Designing a minibinder against a cupin 2 barrel protein

The target is a Cupin 2 conserved barrel domain-containing protein from Streptomycetaceae.

Target sequence: MPKVSKQSATNVQEFGPVTDRREEMNGYTVEFVSFGADADLDGPLQSLPDGKCQCPHWGYVIAGRMRFVFADHEEVYEAGDAFYQPPGHRPYVDGGTELLQFSPTDALARTEQAIIDWMGRQQDGTP

Starting binder sequence: MSAEDRRALRDAYMELFFYAATLPELTEATIDAVIAREKRKYPNMSTELIRRHLRRLARKLNQ

Modelled complex:
């Protein structure tokens, strides 16, 4: 299928207040992500080995607003903006935001597996 | 642990990760919500095993 929409995406996952609708297309994963609440992804991402997301994202803000914090400033992206999130990004997303984003499938899978691996390690009593 | 338990736990870990991004603290109510959602997808999952993992994880994430 050369296209996907929120309604046609075959993999739909609900992560609490975040809904992810995705399709893999030619080595990239296309995601429609809906945020039902304000999200600070910086905190949980610090649990990963490098303290950050290693997956780059190219995207478009369909609705709402998100912020990227850099060492010396932050940038705000609003509805109508196209964006590039380099590896190591730390996003803050307003509730009500709707994103379309594209990520290399292998990089996204590695990032997700790193989160799951970290979560699993907490069961062994590691401080 | 069954294959169903492993799938449920994997999904539950990701769900709790995003709750940690949106809530100031993970509570028993949060864990209950995750359990309820996963049980609908995986009716035969070992609920108390999954709950035990989530409680331990929430304690770590709340620090």
């Amino acid at each position: 299928m050369p296209k996907v929409s929120k309604q046609s995406a075959t993999n739909v996952q609900e992560f609490g207040p975040v809904t992810d609708r995705r399709e893999e297309m030619n080595g990239y994963t296309v995601e429609f992500v809906s945020f039902g609440a304000d999200a600070d992804l910086d905190g949980p991402l610090q649990s990963l080995p490098d303290g950050k997301c290693q997956c780059p994202h190219w995207g478009y803000v369909i609705a709402g607003r998100m912020r990227f914090v850099f060492a010396d400033h932050e940038e705000v992206y609003e509805a109508g903006d196209a964006f590039y999130q380099p590896p190591g990004h730390r996003p803050y997303v307003d509730g009500g935001t709707e994103l379309l984003q594209f990520s290399p499938t292998d990089a996204l899978a590695r990032t997700e597996q790193a989160i799951i691996d970290w979560m699993g390690r907490q069961q062994d009593g590691t401080p | 642990m069954s294959a169903e338990d492993r799938r449920a736990l994997r999904d539950a870990y990701m769900e709790l990760f995003f709750y940690a991004a949106t809530l100031p603290e993970l509570t028993e109510a949060t864990i209950d919500a995750v359990i309820a959602r996963e049980k609908r997808k995986y009716p035969n999952m070992s609920t108390e095993l999954i709950r035990r993992h989530l409680r331990r994880l929430a304690r770590k994430l709340n620090q």

Every structure and outcome described here is a computational prediction, and none has been tested in the laboratory.

1. The starting binder serves as the template, the best design so far, and receives Y13→F/A21→V/R52→M. In its first helix, Y13 rests on target M119 and G120, while A21 touches target L41 and P44 and makes a backbone-to-backbone hydrogen bond with D40. R52, in the third helix, has no lasting contact. The combination is predicted to be very harmful, and the mutant cannot be placed reliably on the target. A branched valine may crowd the backbone hydrogen bond, or the tyrosine hydroxyl may be missed, but this mutant alone cannot separate the three changes.

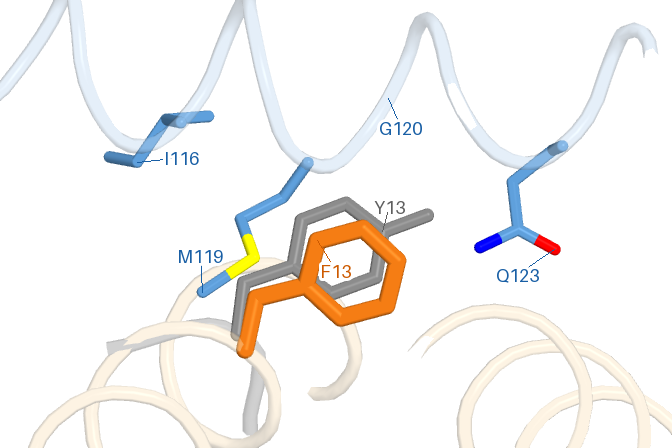
Y13→F is laid onto the template's pose, with the old side chain gray, the new one orange, and target I116, M119, G120 and Q123 blue. Only one of the repeated predictions is pictured each time, with dashes for its possible hydrogen bonds; only those that persist from model to model count as bonds in the text.

2. Y19→W enlarges a first-helix ring that lies against the target loop at G16 and P17. The change is predicted to be harmless but brings no gain, so the template keeps tyrosine. Tryptophan covers the same two residues. Glycine leaves its backbone exposed and proline offers a nonpolar ring, a surface that probably suits either aromatic face.

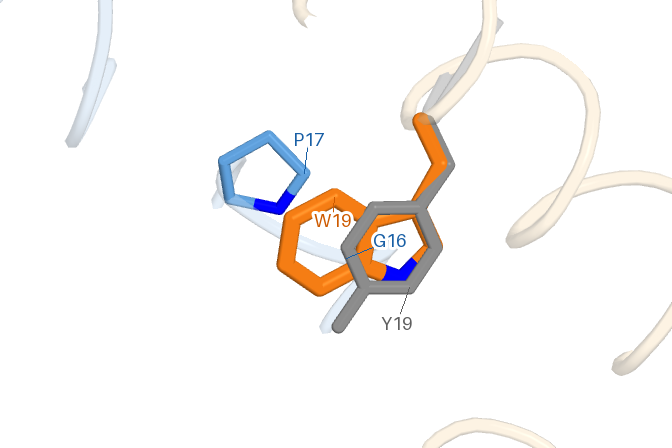
Y19→W is shown beside target G16 and P17.

3. R52→Q removes a positive charge from the third helix, at a position with no regular partner on the target. This mutation is predicted to be harmless, and the template stays as it is. Glutamine finds no partner either, which suggests that the interface does not depend on this arginine.

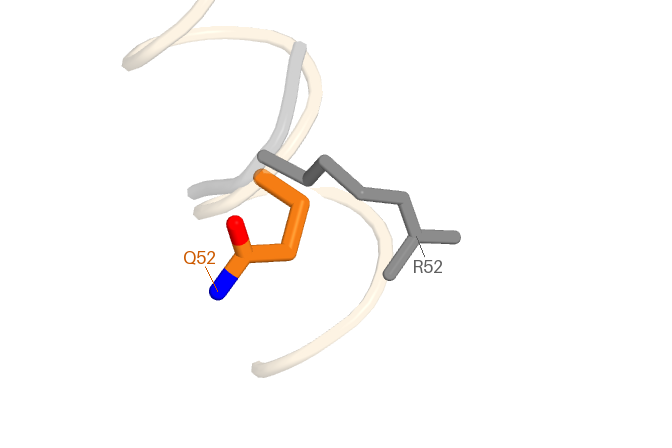
R52→Q is shown with no target residue near enough to draw.

4. F17→N puts a small amide in place of a first-helix ring that sits among target P44, L45, I115 and M119. It is predicted to be severely harmful, leaving no dependable binding arrangement. Asparagine is probably too short to fill this hydrophobic patch, and burying it would cost hydrogen bonds to water that nonpolar neighbors cannot replace.

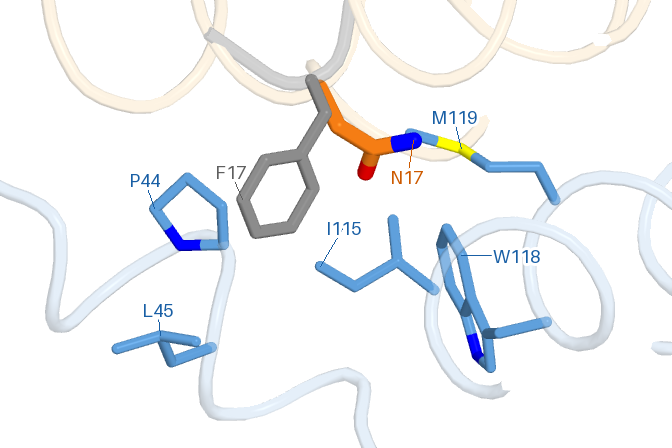
F17→N is laid onto the template's pose among target P44, L45, I115, W118 and M119.

5. F17→Y adds a hydroxyl to the same ring, which touches target P44, L45, I115 and M119. The addition is predicted to be harmful, and F17 stays. The binder shifts, and tyrosine hydrogen-bonds to target D40 and the backbone of D42 and G43, keeping only P44 of the former partners. Binder R10 loses its bond to target Q113, and binder M14 leaves target I115 and I116. The hydroxyl seems to find polar partners at the expense of hydrophobic packing, so extra hydrogen bonds need not improve a design.

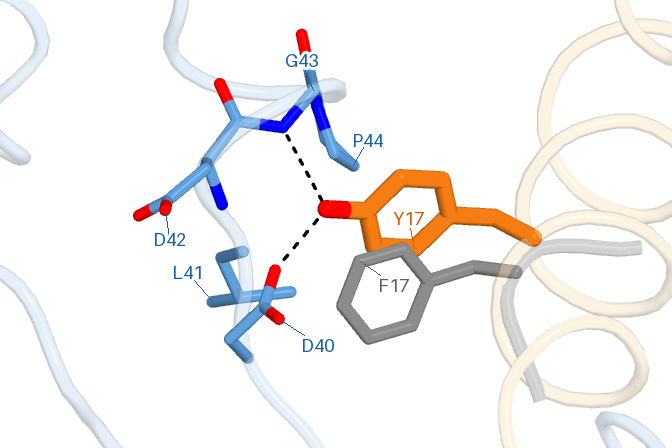
F17→Y is shown by target D40 through P44, with the template laid onto the new pose.

6. E15→W exchanges a first-helix glutamate, which leans on target F15, for a large aromatic residue. The exchange is predicted to be very harmful, and no convincing complex emerges. Although pairing two rings is chemically plausible, the indole may be too bulky here, or the acidic group may be needed.

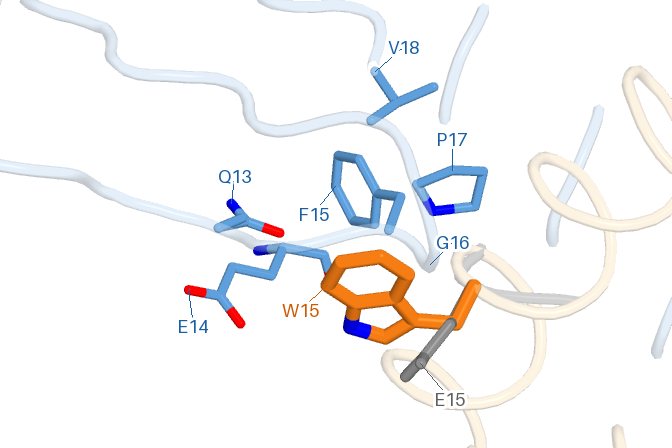
E15→W is laid onto the template's pose alongside target Q13 through V18.

7. R7→E/T22→V/R40→K alters two binder arginines that lack stable target contacts, along with T22, which touches target P17, A37 and A39. Together the mutations are predicted to be harmless, and with no clear benefit they are not kept. Valine still meets target P17 and A39, and the other two positions remain unengaged. Since valine resembles threonine in shape, the hydroxyl at position 22 appears dispensable.

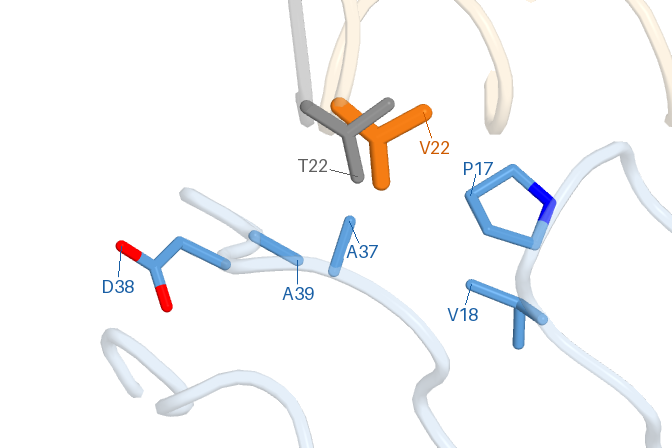
T22→V is shown near target P17, A37 and A39.

8. Y19→E replaces the ring lying on target G16 and P17 with a carboxylate. This is predicted to be strongly harmful, and the binder's position becomes uncertain. Tyrosine and tryptophan both serve here, so the loop probably needs the broad, flat cover that a flexible, charged side chain cannot give.

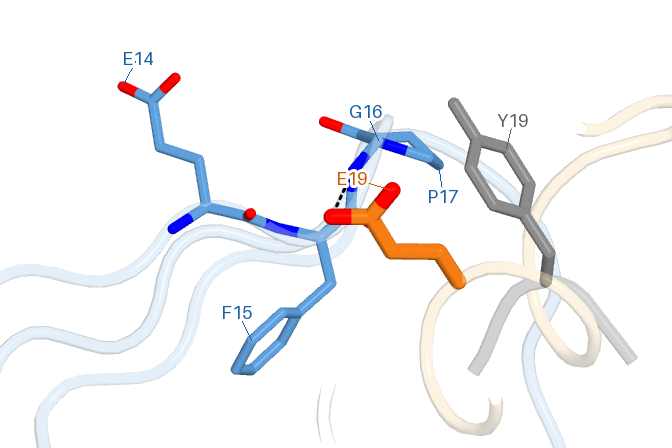
Y19→E is shown with target E14, F15, G16 and P17.

9. E15→D shortens the side chain resting on target F15 by one methylene while preserving its charge. The mutation is predicted to be helpful, and this mutant becomes the template. D15 hydrogen-bonds to the backbone of target G16 through both its own backbone and its side chain, and binder R37 now bonds to that backbone too. A shorter residue plausibly lets the helix approach the loop more closely, which would also explain why tryptophan fares badly.

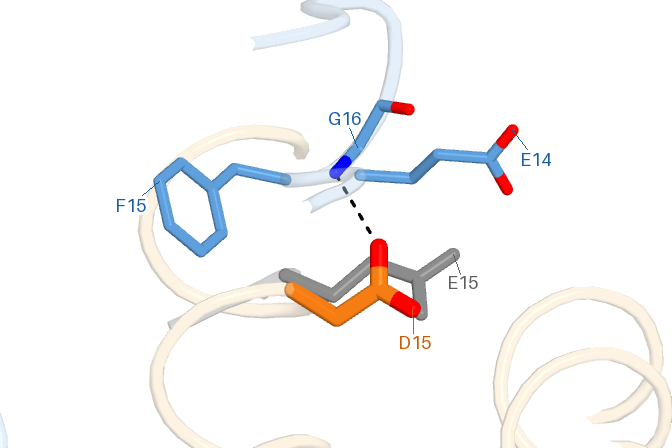
E15→D is shown next to target E14, F15 and G16.

10. Y13→F, now made alone on the D15 template, removes the hydroxyl from the ring that contacts target M119 and G120. It is predicted to be very harmful, with no well-defined placement on the target. The contacts do not explain this, since the hydroxyl has no evident bonding partner there. Still, this mutation could have been enough to spoil the first mutant, leaving the effect of A21→V unknown.

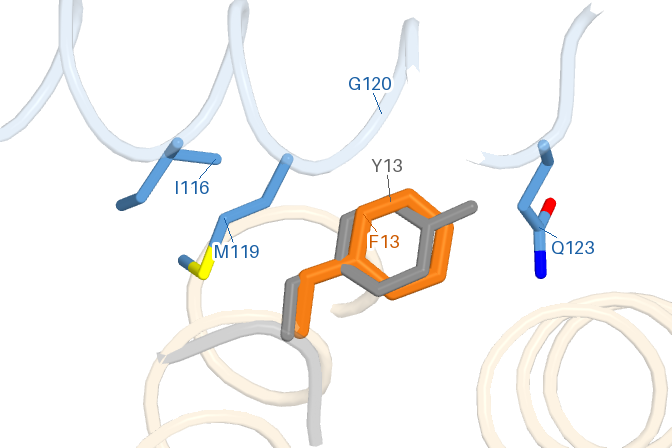
Y13→F is shown with target I116, M119, G120 and Q123.

11. R10→Y changes a first-helix arginine that hydrogen-bonds to target Q113 and lies along I116. The substitution is predicted to be harmful and is dropped. Tyrosine contacts target E112, I115 and I116 but makes no such bond, and the binder moves: its Y13 loses target G120, and its M14 loses target E112 and I116. Arginine's long stem and polar tip may help hold the helix in register.

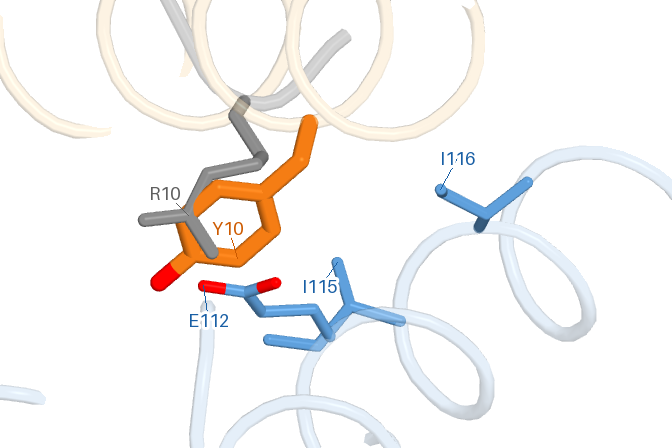
R10→Y is shown by target E112, I115 and I116, with the template laid onto the new pose.

12. L16→K introduces a charge at a first-helix leucine that only grazes target M119. The effect is predicted to be severely harmful, and the binder has no trustworthy docking position. So slight a contact hardly accounts for the result. Leucine may instead support the binder's own helical core, or lysine may bring its charge too near the hydrophobic interface.

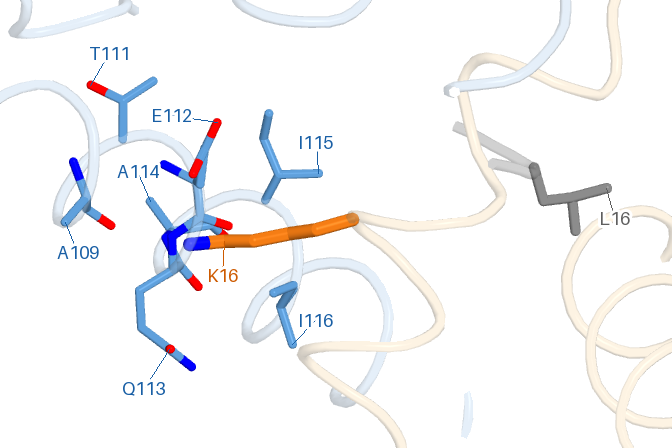
L16→K is laid onto the template's pose, with target A109 and T111 through I116 drawn.

13. F17→E puts an acid in place of the ring that, in the present template, touches target P44, L45, I115, W118 and M119. It is predicted to be very harmful, and no reliable complex results. Burying a carboxylate among these residues is probably costly. Asparagine, tyrosine and glutamate all add polarity here and all fare worse than phenylalanine, with the one that retains a ring losing least.

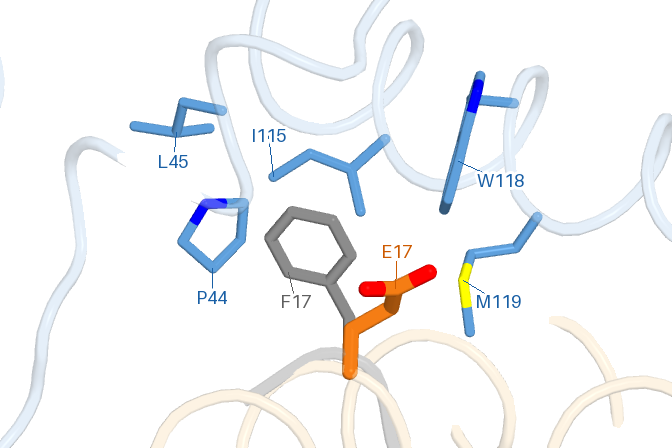
F17→E is laid onto the template's pose amid target P44, L45, I115, W118 and M119.

14. L57→E places an acid in the third helix, where leucine meets target M119, Q122 and Q123. The mutation is predicted to be harmless, and the template is unchanged. Glutamate retains only target M119, and binder H53 loses its backbone hydrogen bond to target Q123. Meanwhile binder K60 leaves target Q122 to lie against W118 and bond to its backbone. These gains and losses appear to cancel.

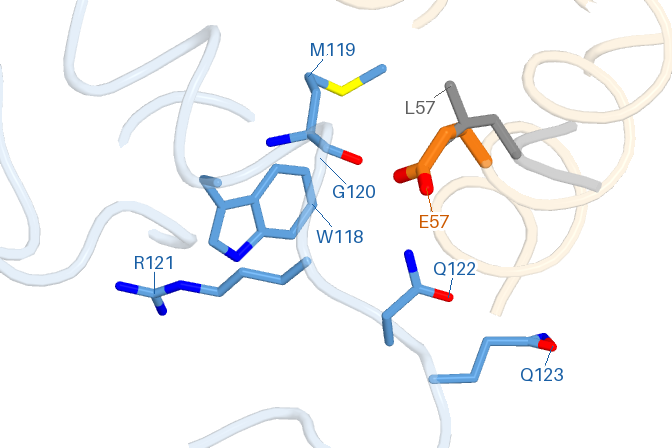
L57→E is shown beside target W118 through Q123.

15. Y19→W/T22→A/A33→I changes the ring on target G16 and P17, the threonine touching target P17 and A39, and a second-helix alanine with no persistent target contact. The set is predicted to be helpful, and all three mutations enter the template. W19 keeps both loop contacts, A22 touches only target P17, and I33 stays off the interface. Binder D15 and F18 gain contacts with target F15 and I115 respectively, while binder M14 loses target F15. Y19→W alone made no difference on the starting design, so alanine's helix preference, internal packing by isoleucine or a joint effect may be responsible, but none is isolated.

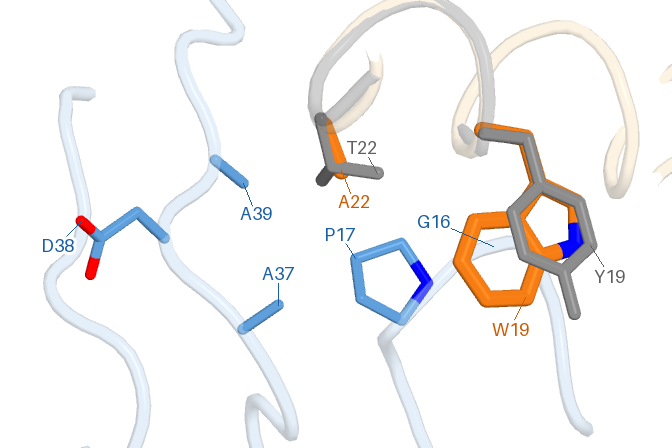
T22→A and Y19→W are shown with target G16, P17, A37, D38 and A39.

16. L57→A trims the leucine contacting target M119, Q122 and Q123 to a methyl group. The trimming is predicted to be helpful and is carried forward. Alanine touches only target M119, but binder M14, A20 and R56 gain contacts with target F15, P44 and Q122 respectively. Some others disappear, including a salt bridge between binder R40 and target E14. As glutamate is also tolerated, leucine's nonpolar bulk seems unnecessary, and a small residue may let the surrounding surfaces settle together.

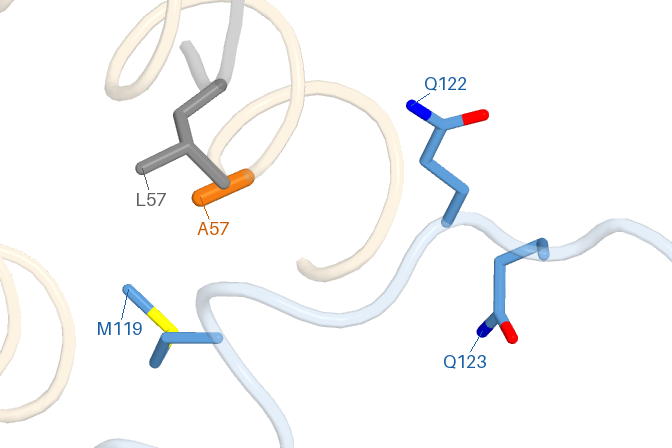
L57→A is shown near target M119, Q122 and Q123.

The best design overall is mutant 16, which carries E15→D/Y19→W/T22→A/A33→I/L57→A and is predicted to be far better than the starting binder, with a confidently modelled interface.

Final binder sequence: MSAEDRRALRDAYMDLFFWAAALPELTEATIDIVIAREKRKYPNMSTELIRRHLRRAARKLNQ

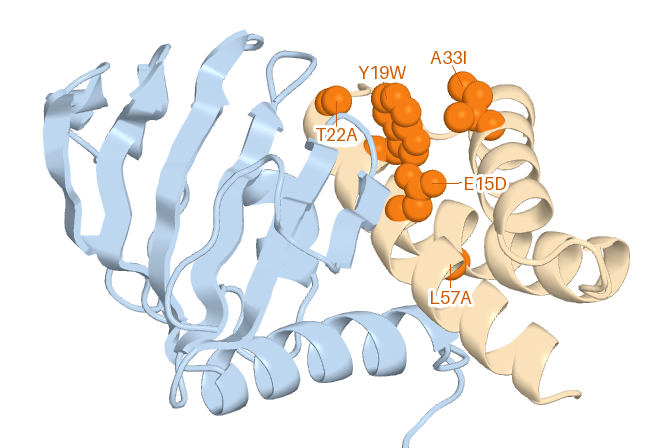
The whole final complex is shown with the target pale blue, the binder pale orange, and side chains that differ from the start as orange spheres.

The predictions favor a binder whose first helix carries most of the interface on a largely hydrophobic face. Position 17 is best as phenylalanine, spanning target P44, L45, L48, I115 and M119, with binder M14 and F18 extending the packing to target F15. Around this center, they favor arginine at 10 to bond with target Q113, tyrosine at 13 over target M119 and G120, and leucine at 16. The target loop at G16 and P17 is best met by a short aspartate at 15 and an aromatic ring at 19. Binder A21 keeps a backbone hydrogen bond to target D40, and position 22 needs no hydroxyl.

In the third helix, the predictions favor a small residue at 57 against target M119, with binder K60 and L61 resting on target W118. They disfavor added polarity at 17, a bulky ring at 15, tyrosine at 10, lysine at 16, an acid at 19, and removal of the hydroxyl at 13.